Researcher: How does this minibinder sit on its target, an archaeal PemK/MazF family toxin from a type II toxin-antitoxin system?

Target: MKKGAVWIADLPEGQGHEQKGQRPVIVIGSANGLVVVVPLTSQTNKAIFPYTEIIEPTKENGLSTDSIALIFQIKSIDKKRLQRRIGDLTKEDMKTIDAQVADLLGLSH

Starting binder: MEERKERKIKRLERIFRNSGLPEKEAELIRKIFEIAFTEEGKEAVRKEFQEQLKENPELKRLLKEIYGQ

Modeller: Everything said here about structures and binding comes from computation, not measurement. The binder's first helix lays basic side chains against the target's acidic E56, D66, E92 and D93. Its middle covers the target's I48 to Y51, and its fourth helix rests on a hydrophobic surface including target I28, V36 and L105.

Researcher: What happens with R11→E and E55→D in the binder?

Modeller: The pair is predicted to weaken binding. R11 forms salt bridges with target E56 and D93, while binder E55 has no lasting contact. The mutant cannot be placed reliably, but repulsion between E11 and those acids is a plausible cause.

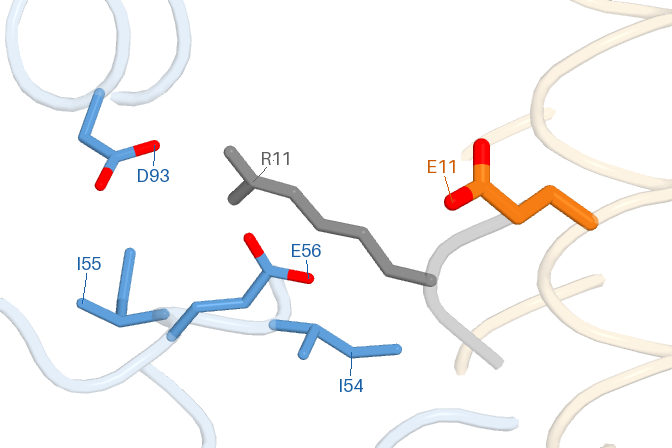
R11→E overlaid on the earlier pose near target I54, E56 and D93, with the old side chain gray, the new orange and target residues blue. The close-ups each come from a single predicted structure, whose polar contacts are dashed; the text follows the consensus of the predictions, so the two can differ.

Researcher: And R4→E with L12→E?

Modeller: Predicted binding hardly changes. Position 4 leaves target T96 and A99, and position 12 leaves target I54. Binder R11 gains hydrogen bonds to target A47 and T52, which may compensate.

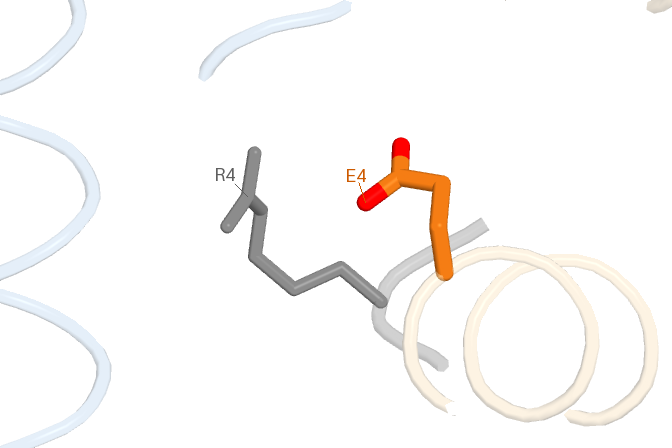
R4→E, with the old binder overlaid on the new pose and no target residue near enough to draw.

Researcher: What about R4→E, K8→Q, R11→Q and R14→K together?

Modeller: This mutant is expected to bind about as well as the reference, still the starting design. E4 only grazes the target, but Q8 retains hydrogen bonds to target A47 and T52. Q11 loses its salt bridges yet stays against target I54, and K14 still pairs with target E56. Position 11 apparently tolerates a neutral side chain.

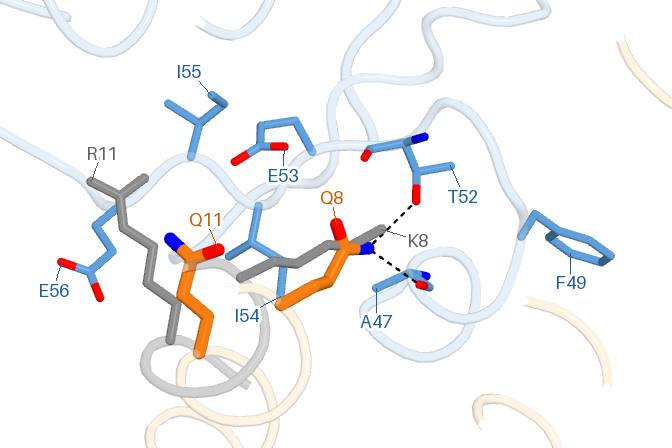
K8→Q and R11→Q beside target A47, T52, I54 and E56.

Researcher: How do I32→V and I66→L fare?

Modeller: They are computed to be neutral. Position 32 loses a marginal touch on target I48. In the fourth helix, L66 gives up target I28 but still covers G29 and V36.

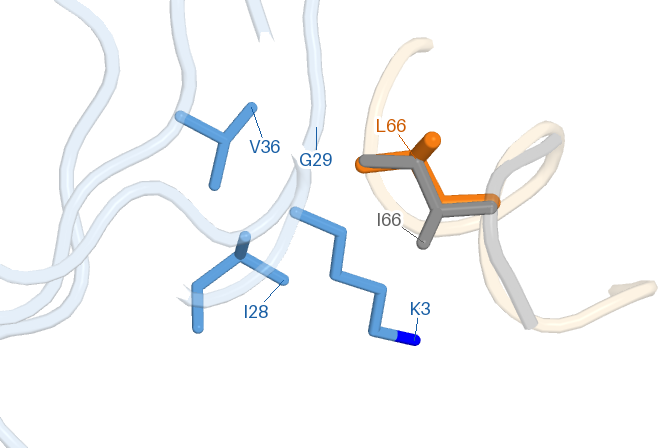
I66→L near target I28, G29 and V36.

Researcher: And K8→Q, R14→H, A36→I and L63→F?

Modeller: That combination is predicted to weaken binding greatly, and no dependable pose emerges. Q8 is tolerated in the earlier mutant, so suspicion falls on the others. Histidine may forfeit R14's salt bridges to target E56 and D66. Larger side chains might also crowd target I48 and P50 at position 36, or I74 and L105 at position 63.

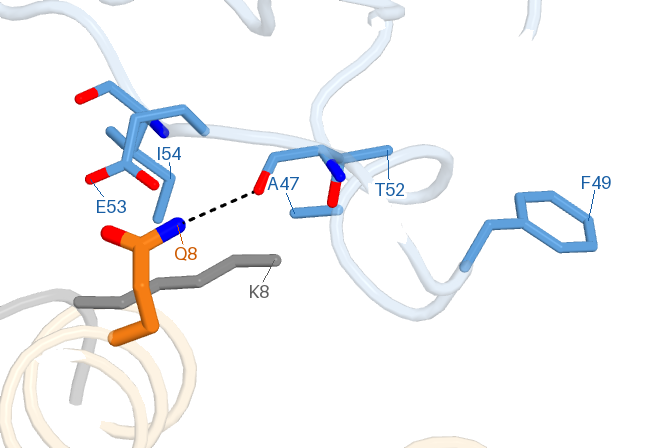
K8→Q near target A47, F49 and T52.

Researcher: What do R7→N, R14→L, F49→L and Q69→M do?

Modeller: The result is expected to be a weaker binder. N7 and L14 abandon the salt bridges to target E92, E56 and D66. The smaller L49 keeps target L104 but loses I74. M69 newly reaches target L107, apparently too little to offset these losses.

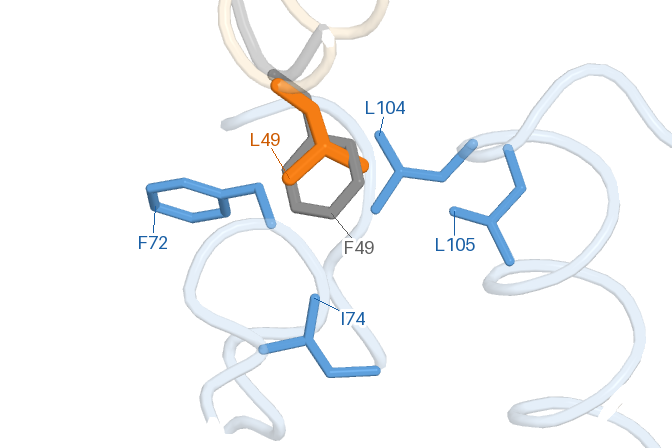
Binder F49→L near target I74, L104 and L105.

Researcher: What about N18→R with I29→W?

Modeller: Together they are predicted to strengthen binding, and this mutant becomes the reference. Where N18 has no stable partner, arginine reaches target E56 and D66, taking over the D66 salt bridge from binder R14. I29 only brushes target I48, whereas the broad tryptophan ring lies against N45 and I48. Either mutation could account for the gain.

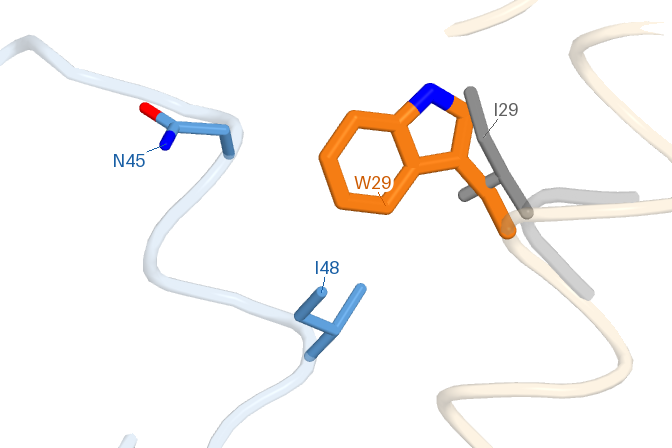
I29→W beside target N45 and I48.

Researcher: And R7→K with R46→K?

Modeller: The computed effect is negligible. K7 loses target E92. In the third helix, K46 still rests on target Y51 and L104, trading the Y51 hydrogen bond and D103 salt bridge for a hydrogen bond to D103's backbone. Neither arginine seems essential.

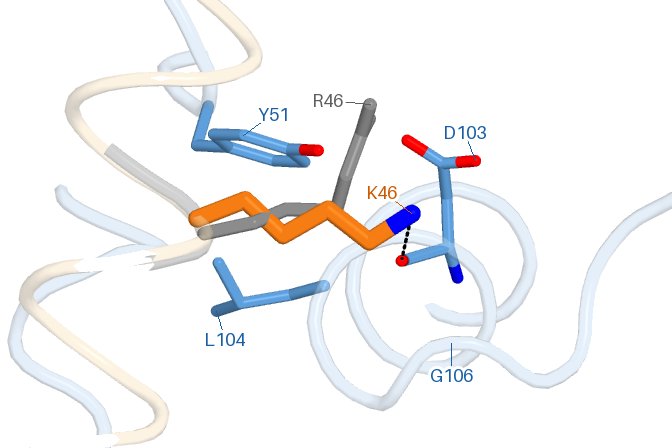
R46→K near target Y51, D103 and L104.

Researcher: How about R11→Q with F49→M?

Modeller: Binding is predicted to stay about the same. Q11 again sheds its salt bridges while touching target I54, and M49 keeps target L104 but not I74. Binder L12 gains packing against target A47 and I48, perhaps balancing this.

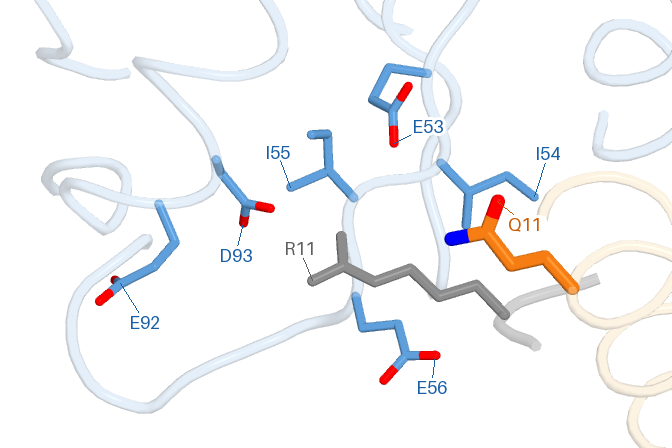
R11→Q near target I54, E56 and D93.

Researcher: What happens with R11→K and I15→L?

Modeller: This mutant is expected to be a stronger binder, so both mutations carry forward. K11 keeps the target's D93 salt bridge and I54 backbone hydrogen bond, but pairs with E53 instead of E56. That may spread the positive charges better, since binder R14 and R18 already serve E56. L15 touches target T44, I54 and D66 just as isoleucine does, and its share is unknown.

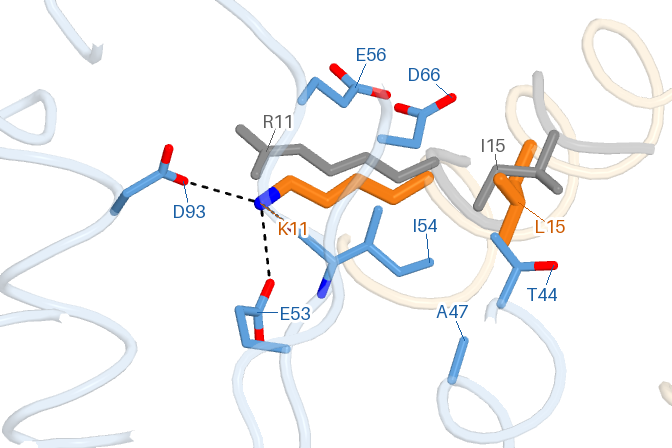
R11→K and I15→L among target T44, E53, I54, D66 and D93.

Researcher: And R61→E with Y67→N?

Modeller: The pair is computed to be unfavorable. Position 61 stays clear of the target either way, which points to Y67. Its ring lies against target I28, V101 and L105 while its hydroxyl bonds to D98. The small, polar asparagine loses all of that and touches only target L107.

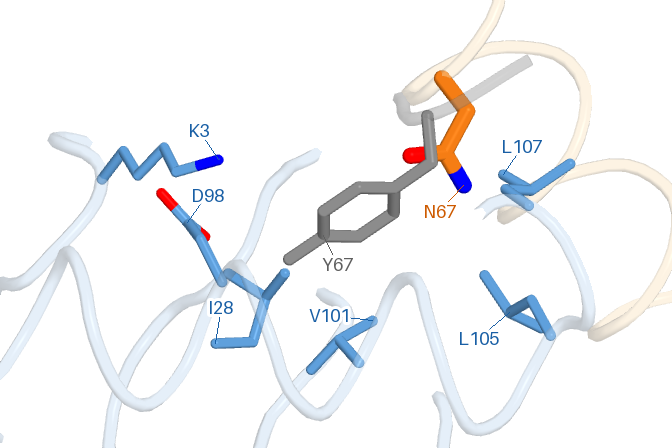
Y67→N near target I28, D98, V101, L105 and L107.

Researcher: What do K8→F and V45→I do?

Modeller: They are predicted to weaken binding. K8 donates hydrogen bonds to the backbone of target A47, F49 and T52, and to the T52 side chain. Phenylalanine leans on target A47, E53 and I54 but cannot supply those bonds. I45 keeps valine's contacts with target P50 and Y51, so position 8 is the likelier cause.

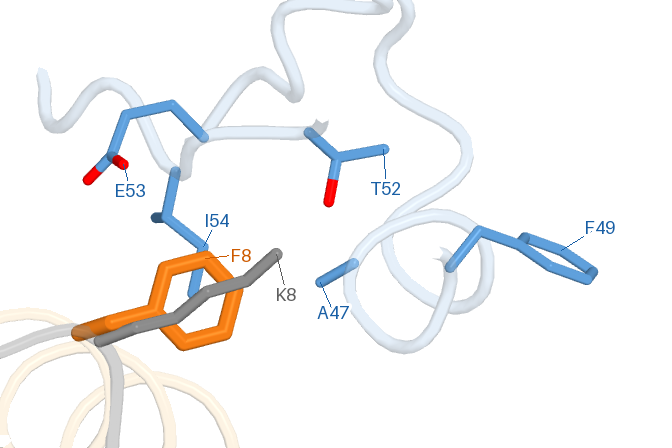
K8→F near target A47, T52, E53 and I54.

Researcher: How about L15→M with R61→N?

Modeller: No appreciable change in binding is expected. Methionine covers the same target T44, I54 and D66 as leucine, suggesting some freedom of shape there. Position 61 still makes no lasting contact.

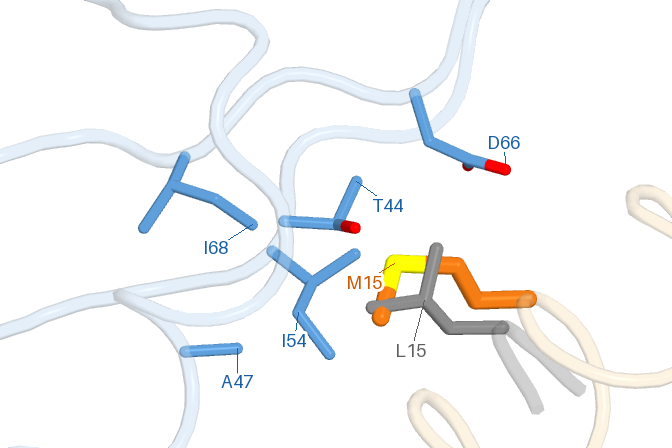
L15→M beside target T44, I54 and D66.

Researcher: And K8→D with R14→K?

Modeller: A far weaker binder is expected. K14 preserves the salt bridge to target E56, but D8 loses the hydrogen bonds to target A47, F49 and T52. Aspartate is short and cannot donate to backbone carbonyls, which probably explains much of the drop. Nearby, binder K11 loses target D93 and binder L12 loses target I54.

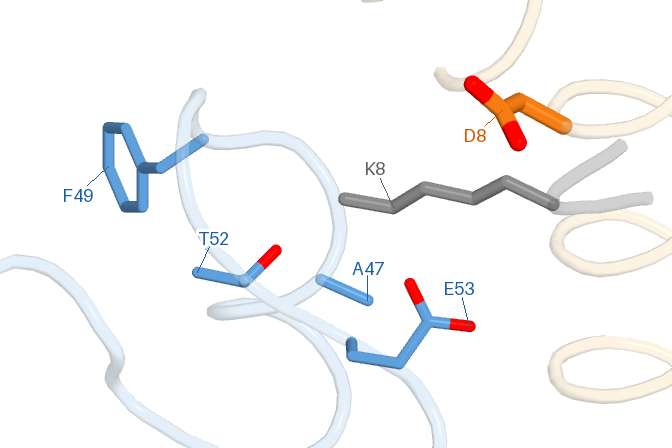
K8→D near target A47, F49 and T52.

Researcher: What about S19→Q, I32→K, A36→K and I66→L?

Modeller: The set is computed to be favorable and becomes the reference. Q19 forms a hydrogen bond to target T44 that serine lacks. In the second helix, K32 keeps contact with target I48, and K36 trades target P50 for I48 and F49, presumably using lysine's long hydrocarbon stem. L66 retains target I28, G29 and V36. No single mutation can be credited.

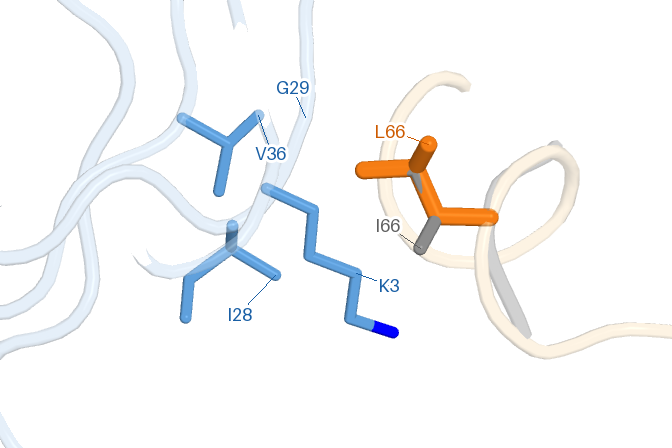
I66→L against target I28, G29 and V36.

Researcher: And L62→M with E65→M?

Modeller: These are computed to be neutral. M62 adds target S30 and A31 to leucine's L34 and V36, and M65 newly touches target A31. The contacts do not explain why the extra packing brings no gain.

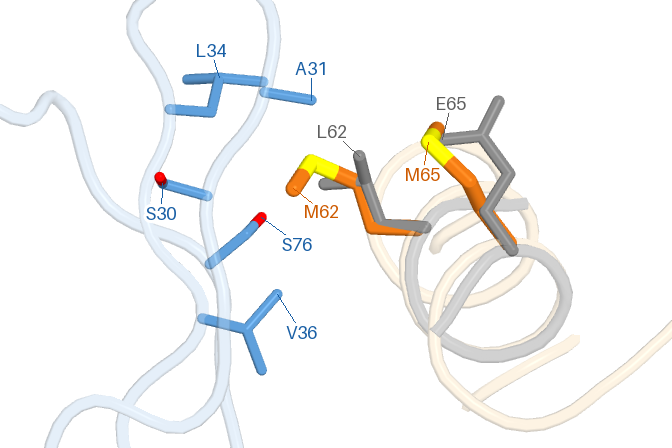
L62→M and E65→M near target S30, A31, L34 and V36.

Researcher: Which design comes out best overall?

Modeller: The one carrying R11→K, I15→L, N18→R, S19→Q, I29→W, I32→K, A36→K and I66→L. It is expected to be a far stronger binder than the start, with a confidently modelled interface.

Final binder: MEERKERKIKKLERLFRRQGLPEKEAELWRKKFEIKFTEEGKEAVRKEFQEQLKENPELKRLLKELYGQ

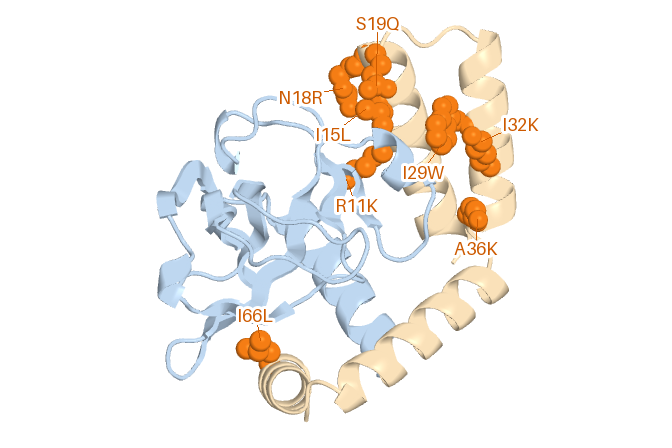
The whole final complex, with the target pale blue, the binder pale orange and changed side chains as orange spheres.

Researcher: So what does this target want from a binder?

Modeller: Along the first helix, the predictions favor a long hydrogen-bond donor at position 8, preferably lysine, for the target's backbone around A47 to T52. They favor K11, R14 and R18 facing target E53, E56, D66 and D93, though glutamine is tolerated at 11. An aliphatic side chain suits position 15, with Q19 beside it reaching target T44.

In the middle, the favored design surrounds target I48 with W29, K32, F33 and K36, and sets a basic residue at 46 near target Y51 and D103. Binder F49, L59, L62, L63 and L66 cover the hydrophobic surface, while Y67 supplies both a ring and a hydrogen bond to target D98.

The predictions argue against acids at 8 or 11, an aromatic at 8, losing the positive charge at 14, and a small polar residue at 67. Each of those changes comes with other mutations, so their individual costs remain inferences.